Client: The target is a Solanaceae retrotransposon Copia-like N-terminal domain-containing protein: MSNLSKLEFVALDVTGKNYLSWVLNAEIHLAAKGFDATITQGNEASSQDKAKTMIFIHHHLDEGLKIEYLTVKDSLELWTDLKERYDHLKATMLPTARYE

The starting antibody Fv is: VH: QVQLPESGPRLVKPSETLSLTCSVSGESVNNIYTMWTWIRQHPGKGLEWIGNILFTGKTNYSPSLKTRLTISIDTSKNQFYLRLNSATAADTAVYYCARGRISVTPTVANLQGMDVWGQGTTVTVSS VL: DIVMTQSPLSLPVTPGEPASISCRSSQSLLYYDGKNYLDWYLQKPGQSPQLLIYLASNRASGVPDRFSGSGSGTYFTLKISRVEAEDVGVYYCMQSFEFPATFGQGTKVEIK

Modelled complex:
């Protein structure tokens, strides 16, 4: 890691206001790193890849979110839990972002 | 000095709601680095984790109690609460509130134990 | 749920001698941050529990250095290098790796 404070994209806000942008950026970066399997249902990803994915996701979470999910130890579980919490916001935010 | 006295009725009738208060002094219940926790101990038995609540209002509950359990915070009173509906004799215990500490780094948050405990309050569920 | 198993359940001790308590978890408590999510508590007679050790090996504030924790993965040990009379009570290990947090059954330490 060249700089621990440097983010590849904006961290997920606790309100989820940036969830659509965040999830798209996270998916692209995980795929580029070869870790897309770690967030896929039924995966047999290695424990090392899952750990790297956990580090990456946590690095892109607001501090409050790191705290709320501190006991979720599996990358797919964390990814799924965030989706369940915030995915509803796509319907209310996407049309506004498109037409502004 | 952080203190966590528990309070509430000592006797609860079966089917009624067991309600307890943890009064926090020396620290705000809104502290983001704290996991506010309820623990109980049945007569002559070990410790059982009940659940916790974070500054955001997010809760985690013991699966065996989840359907009857509510933990909440009141920031204006600097307190957090335990409600256990439909009490039975199996809920007879000493109840503790405790402060769980959280450490955060850029890539991880971790629990560092429950470093402050209340004195405990005995609740008996009996006719 | 992670099952925590303590041994022994009863430990008679002589003041001045060492004591050791073990705790085994049904799954690894080691996380990618290199830490084991295992705490030790002491409940003295008539008192609330008090934190002794967190993250397997770190002494809590105010805990004497005669107490030490060690272990990794699924097996953990609490050691008291020289037992004192005030060390009597019930010792619990607890995992904080996942919710529900779970305790061992307790180890009752008492003077012979």
């Amino acid at each position: 890691m060249s700089n621990l404070s440097k983010l590849e994209f904006v961290a997920l806000d606790v309100t989820g206001k940036n969830y659509l942008s965040w999830v798209l950026n996270a998916e692209i970066h995980l795929a580029a790193k070869g870790f897309d399997a770690t967030i896929t249902q039924g995966n047999e990803a290695s424990s090392q890849d899952k750990a790297k994915t956990m580090i990456f996701i946590h690095h892109h979470l607001d501090e409050g979110l790191k705290i709320e999910y501190l006991t979720v130890k599996d990358s797919l579980e964390l990814w799924t839990d965030l989706k369940e919490r915030y995915d509803h916001l796509k319907a209310t935010m996407l049309p506004t972002a498109r037409y502004e | 000095q952080v203190q966590l006295p528990e309070s509430g009725p000592r006797l609860v009738k079966p089917s009624e709601t067991l309600s307890l208060t943890c009064s926090v002094s020396g620290e705000s219940v809104n502290n983001i680095y704290t996991m506010w926790t309820w623990i109980r101990q049945h007569p002559g038995k070990g410790l059982e984790w009940i659940g916790n609540i974070l500054f955001t209002g997010k809760t985690n509950y013991s699966p065996s109690l989840k359907t009857r359990l509510t933990i909440s915070i009141d920031t204006s009173k600097n307190q957090f609460y335990l409600r256990l509906n439909s009490a039975t004799a199996a809920d007879t215990a000493v109840y503790y509130c405790a402060r769980g500490r959280i450490s955060v780094t850029p890539t991880v948050a971790n629990l560092q134990g429950m470093d402050v405990w209340g004195q405990g309050t005995t609740v008996t569920v009996s006719s | 749920d992670i099952v925590m198993t303590q041994s022994p359940l009863s430990l008679p001790v002589t003041p001045g001698e060492p004591a050791s308590i073990s705790c085994r978890s049904s799954q690894s408590l080691l996380y990618y941050d290199g830490k084991n999510y295992l705490d030790w508590y002491l409940q003295k007679p008539g008192q609330s529990p008090q934190l002794l050790i967190y993250l397997a090996s770190n002494r809590a504030s105010g805990v004497p250095d005669r107490f030490s924790g060690s272990g990794s993965g699924t097996y953990f040990t609490l050691k008291i290098s020289r037992v004192e009379a005030e060390d009597v009570g019930v010792y619990y290990c607890m995992q904080s790796f996942e919710f529900p947090a779970t305790f061992g059954q307790g180890t009752k330490v008492e003077i012979k």

Where do they meet?

Consultant: On the target's helical residues between A51 and Y69 and its L70–K73 loop. Numbering is sequential along each chain, and antibody residues are marked heavy or light. All structures and outcomes here are computed, with no experimental test.

Client: Heavy N60, in CDR-H2, has no steady contact. Can N60L be regarded as beneficial?

Consultant: Yes, it is predicted to be, and this becomes the parent sequence. Leucine packs against target T71, probably supplying a missing nonpolar contact. Heavy P106 gains a backbone hydrogen bond to target K66 and light Y37 meets target K73, though heavy L111 leaves target L70.

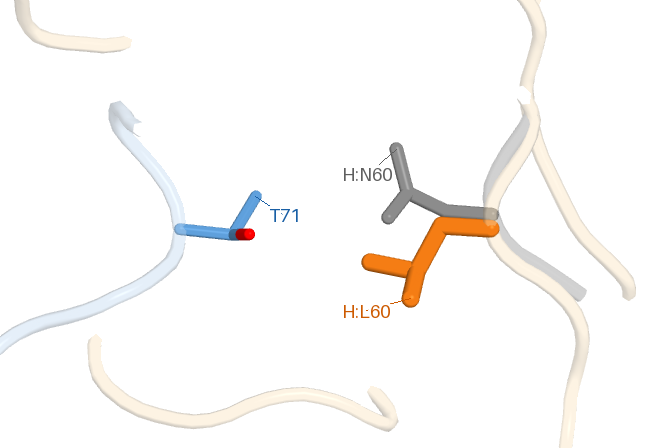
Heavy N60L beside target T71, with the old side chain gray, the new orange and the target blue. Only one of the repeated predictions is pictured each time, with dashes for its possible hydrogen bonds; the text follows the consensus of the predictions, so the two can differ.

Client: Heavy L54 packs against target I67 and E68, heavy F55 grazes G64 and I67, and light F97, in CDR-L3, packs against K73 with a backbone hydrogen bond. Explain what heavy L54P and F55N with light F97N do.

Consultant: They impair predicted binding. Both heavy positions lose contact, light N97 only brushes target K73, and the hydrogen bonds to target E68 disappear. Losing nonpolar surface may loosen both patches.

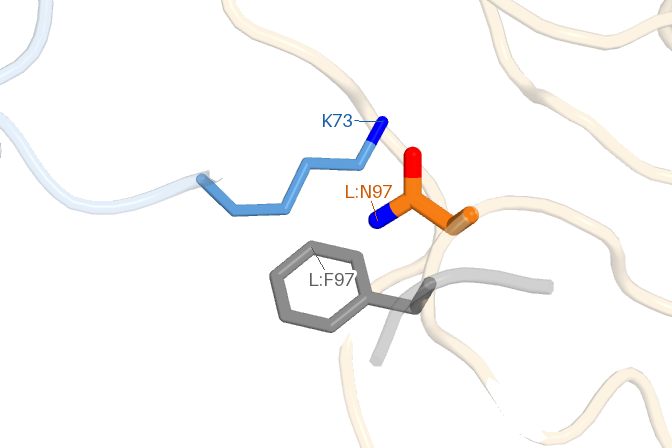
Light F97N beside target K73.

Client: Heavy L60 rests on target T71, and light S96 grazes K73. What is the expected effect of heavy L60F with light S96R?

Consultant: Greatly diminished binding is expected. Phenylalanine only skims target E68 and T71, while light R96 and Y37 lose target K73. Ring bulk or an added positive charge near that lysine could be responsible.

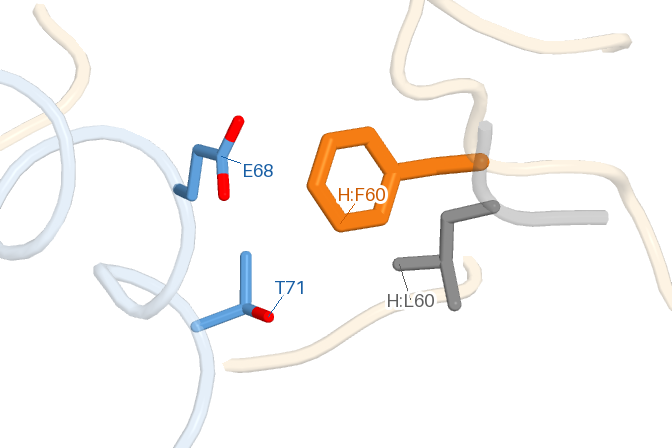
Heavy L60F beside target E68 and T71.

Client: Heavy L54 meets target I67 and E68, heavy L60 meets T71, and heavy P106 bonds to K66. Is combining heavy L54M, L60W and P106S beneficial?

Consultant: No, it is predicted to be detrimental. Methionine and tryptophan keep their partners, but serine loses the bond, and heavy T56 loses its own to target E68. Proline may have helped shape CDR-H3.

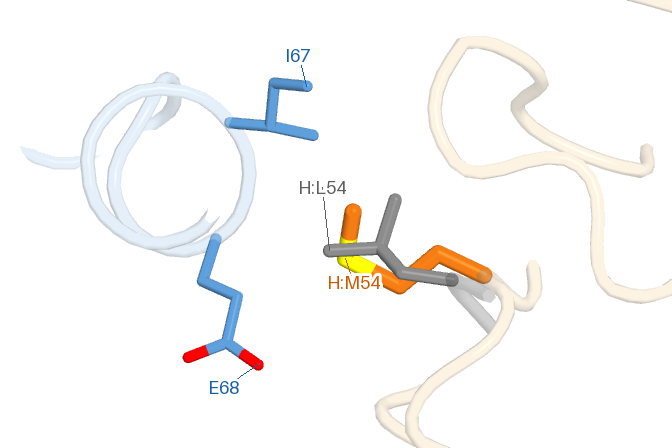
Heavy L54M beside target I67 and E68.

Client: Heavy I32, in CDR-H1, touches target I67, and heavy T56 packs and hydrogen-bonds with E68. What do heavy I32M and T56S do?

Consultant: They enhance modelled binding and join the parent sequence. Methionine reaches target E63 as well as I67, while serine preserves the E68 contacts. The longer reach may help, but neither replacement is assessed alone.

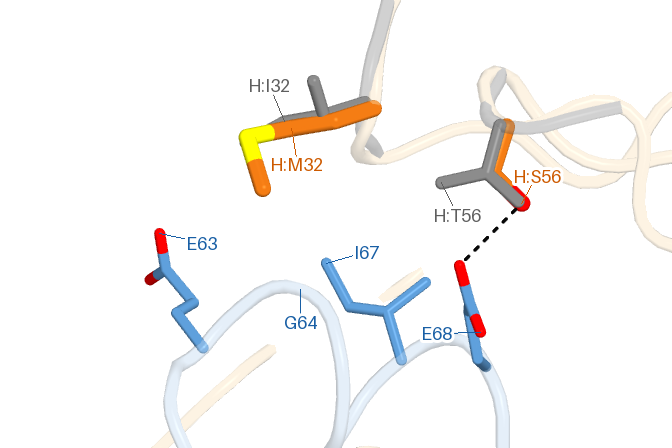
Heavy I32M and T56S beside target E63, G64, I67 and E68.

Client: Heavy K58 bonds to target E68's backbone and packs against E68 and Y69; heavy V108 grazes H58. What should I expect from heavy K58R with V108S?

Consultant: Essentially no predicted effect, so the parent sequence stays. Arginine keeps lysine's contacts but lies near the like-charged target R85. Serine remains peripheral.

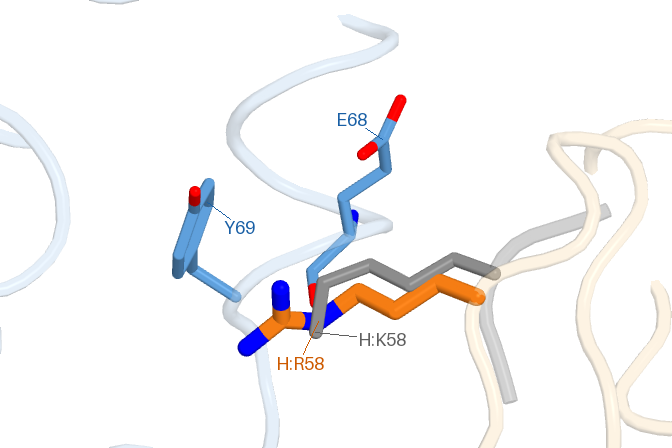
Heavy K58R beside target E68 and Y69.

Client: Heavy M35 packs against target L70, heavy K58 holds E68 and Y69, and heavy T105 brushes K66. Can heavy M35R, K58I and T105I be considered beneficial?

Consultant: No, they are predicted to be highly detrimental. The complex cannot be modelled reliably, so any explanation is tentative: arginine puts charge at a hydrophobic contact, and isoleucine cannot make a side-chain hydrogen bond.

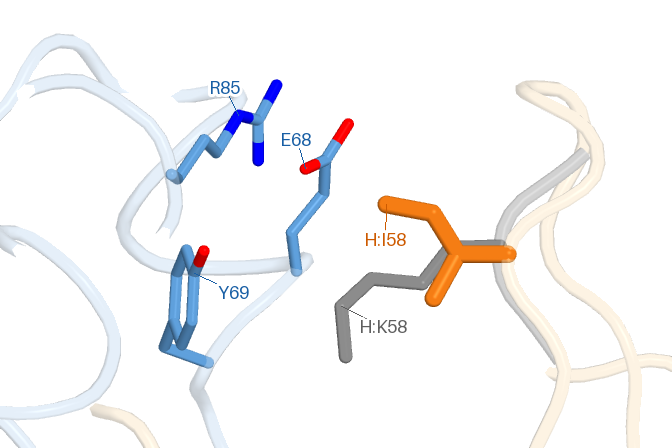
Heavy K58I overlaid on the earlier pose, beside target E68, Y69 and R85.

Client: Explain what heavy K58R alone does, where lysine holds target E68 and Y69.

Consultant: It leaves predicted binding about unchanged and is not kept. The contacts persist, again near target R85. Either long, basic side chain seems to serve.

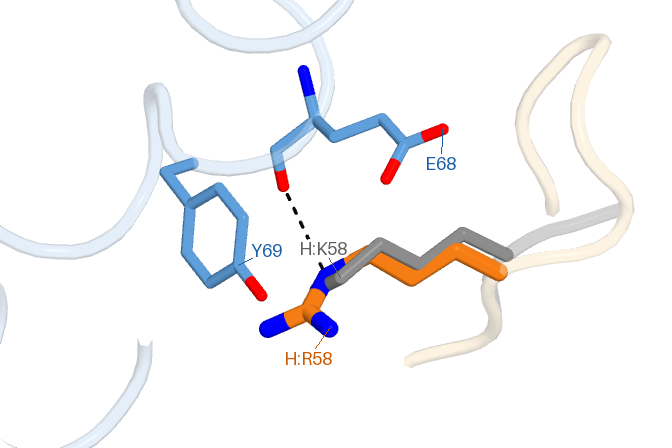
Heavy K58R beside target E68 and Y69.

Client: Heavy F55 skims target G64 and I67. What is the expected effect of F55H?

Consultant: Little or none is expected, so phenylalanine stays. Histidine makes no steady contact, and heavy S56 stops packing against target E68. This ring apparently contributes little.

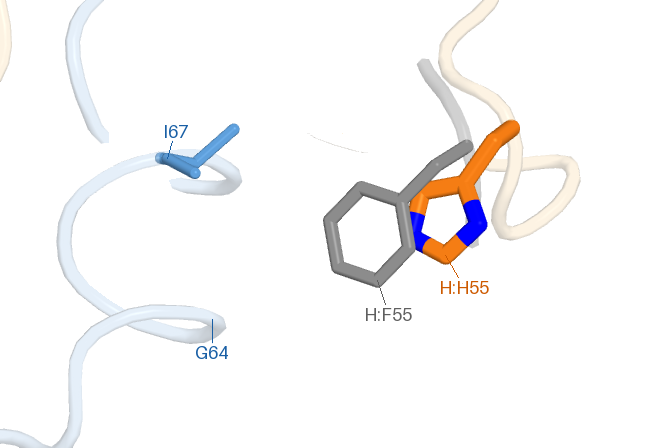
Heavy F55H beside target G64 and I67.

Client: Heavy A109, in CDR-H3, sits against target K66 and I67; light Y32, in CDR-L1, covers A51, M54 and I55. Does heavy A109W with light Y32A help?

Consultant: No, predicted binding is far worse, with no dependable placement of the antibody. Tryptophan may not fit alanine's space, while the other replacement removes a broad contact surface.

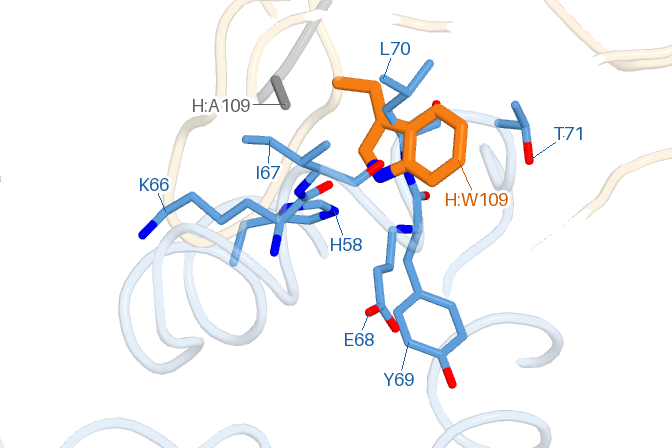
Heavy A109W overlaid on the earlier pose, beside target H58 and K66 through T71.

Client: Heavy L60 meets target T71, light Y31 packs against K73, and light S96 grazes it. What does heavy L60Y with light Y31R and S96Y do?

Consultant: It severely impairs modelled binding. Heavy Y60 retains target T71 and light R31 bonds to target L70's backbone, but light Y96 has no steady partner. The antibody shifts, shedding heavy-chain packing against target E68, Y69 and L70, perhaps to accommodate the added bulk.

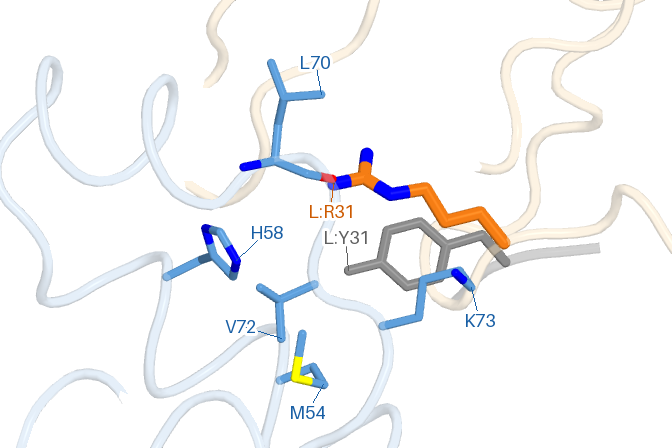
Light Y31R beside target M54, H58, L70, V72 and K73.

Client: Heavy V104 packs against target E63 and I67; light Y37 and F97 flank K73. What is expected of heavy V104K with light Y37E and F97W?

Consultant: Diminished binding is expected. Glutamate forms a salt bridge with target K73 and tryptophan keeps phenylalanine's contacts, but heavy K104 only grazes target E63, and CDR-H3 trades packing at target H59 and K66 for I55 and H58. Losing valine's hydrophobic contact may outweigh the charge pairing.

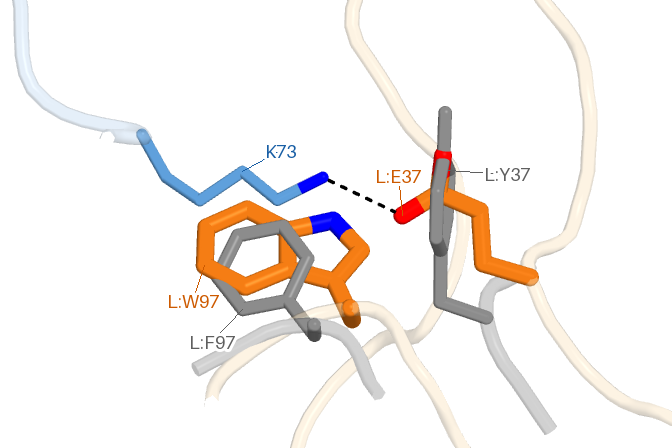
Light F97W and Y37E beside target K73.

Client: Light Y32 covers target A51, M54 and I55. Is Y32G beneficial?

Consultant: No, it is predicted to be detrimental. Glycine scarcely reaches target A51 and I55 and loses M54, suggesting that this hydrophobic patch needs a substantial side chain.

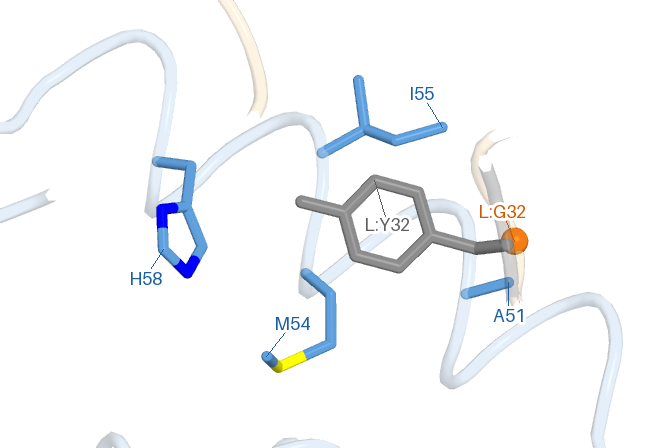
Light Y32G beside target A51, M54, I55 and H58.

Client: Heavy Y33 hydrogen-bonds to target E63 and packs against it and I67; light F97 holds K73. Explain what heavy Y33W with light F97K does.

Consultant: It weakens predicted binding. Tryptophan keeps only the packing against target E63, and lysine hardly meets target K73. Despite new packing elsewhere, the missing hydroxyl and the like charges plausibly both hurt.

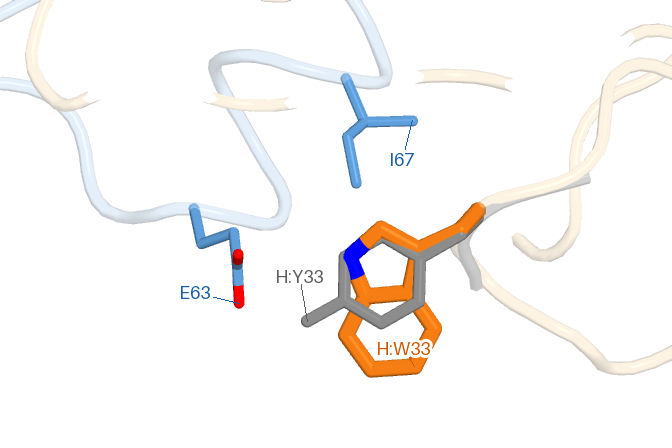
Heavy Y33W beside target E63 and I67.

Client: Heavy P106 and light F97 make backbone bonds to target K66 and K73, respectively. What effect should heavy P106E with light F97L have?

Consultant: They are expected to reduce binding. Glutamate keeps its bond. Leucine packs against target K73 but loses the bond there, and light Y37 disengages. An aromatic ring may position that lysine better.

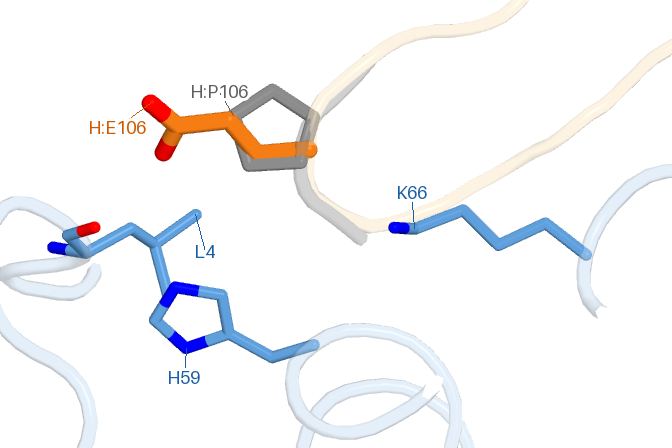
Heavy P106E beside target L4, H59 and K66.

Client: Light S96 brushes target K73, light F97 holds it, and light F99 packs against T71. Can light S96T, F97Y and F99Y be regarded as beneficial?

Consultant: Yes, in the predictions, and all enter the parent sequence. Threonine adds a backbone hydrogen bond to target K73, both tyrosines preserve the earlier contacts, and light Y31 gains target M54. These conservative changes may seat CDR-L3 more snugly, though the credit cannot be divided.

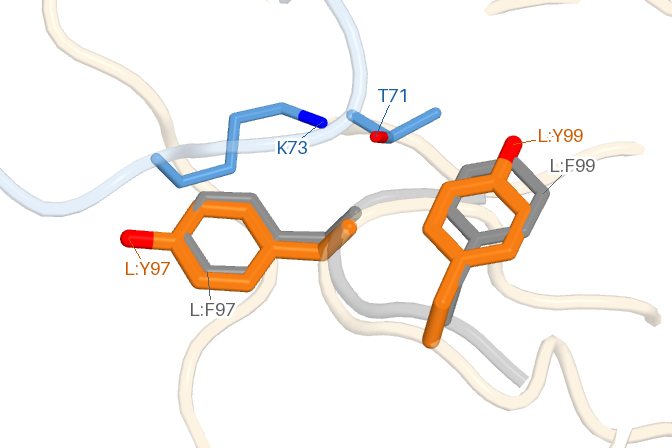
Light F97Y and F99Y beside target T71 and K73.

Client: Heavy K58 holds target E68 and Y69; light Y31 packs against M54 and K73 and bonds to V72's backbone. What does heavy K58R with light Y31W do?

Consultant: It impairs predicted binding. Packing persists, but tryptophan bonds to target K73's backbone instead. Arginine, again near target R85, was neutral earlier, so tryptophan is the likelier cause.

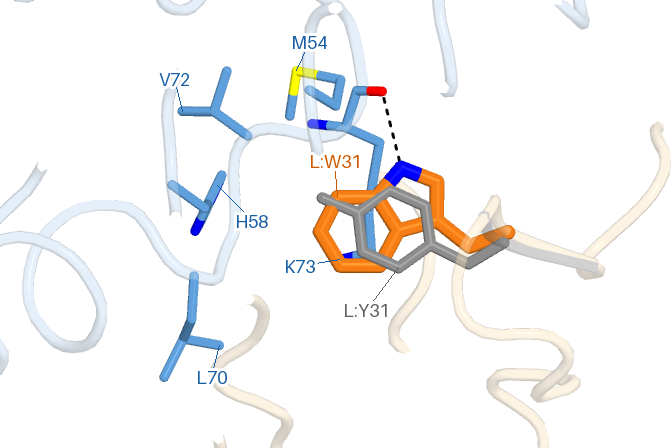
Light Y31W beside target M54, H58, L70, V72 and K73.

Client: Light K35 has no steady contact. What is expected from light K35N together with heavy K58R and light Y31W?

Consultant: Weaker binding than the parent sequence is expected. The previous variant's contacts recur, and asparagine touches nothing steadily, so it seemingly offers no compensation.

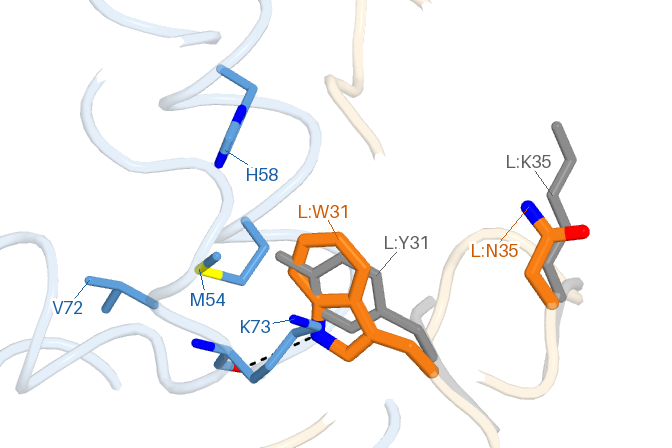
Light Y31W and K35N beside target M54, H58, V72 and K73.

Client: Which design is best overall?

Consultant: The one carrying heavy I32M, T56S and N60L with light S96T, F97Y and F99Y. Its interface is confidently modelled, and its predicted binding is far better than at the start: VH: QVQLPESGPRLVKPSETLSLTCSVSGESVNNMYTMWTWIRQHPGKGLEWIGNILFSGKTLYSPSLKTRLTISIDTSKNQFYLRLNSATAADTAVYYCARGRISVTPTVANLQGMDVWGQGTTVTVSS VL: DIVMTQSPLSLPVTPGEPASISCRSSQSLLYYDGKNYLDWYLQKPGQSPQLLIYLASNRASGVPDRFSGSGSGTYFTLKISRVEAEDVGVYYCMQTYEYPATFGQGTKVEIK

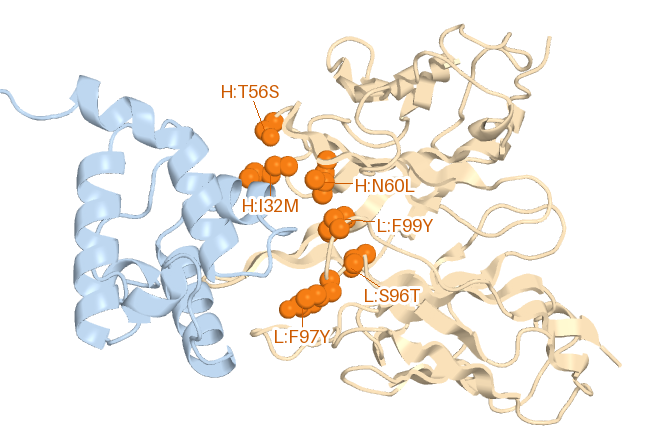
The final complex, target pale blue and binder pale orange, with side chains that differ from the start as orange spheres.

Client: What does this target want from a binder?

Consultant: The predictions favor nonpolar side chains around target I67 and L70: heavy M32, M35, L54, I102, V104 and a small A109. Target E63 and E68 suit hydrogen-bond donors, namely heavy Y33, S56 and a long, basic residue at heavy 58. Target T71 suits heavy L60 and light Y99. Aromatics at light 31, 37 and 97 surround target K73, with backbone bonds from light 96 and 97, while light Y32 covers target A51, M54 and I55.

They disfavor stripping light Y32's side chain. Less certainly, because these replacements come in groups, avoid charge at heavy 35 or 104, rings at heavy 60, bulk at heavy 109 or light 96, tryptophan or arginine at light 31, and nonaromatic residues at light 97.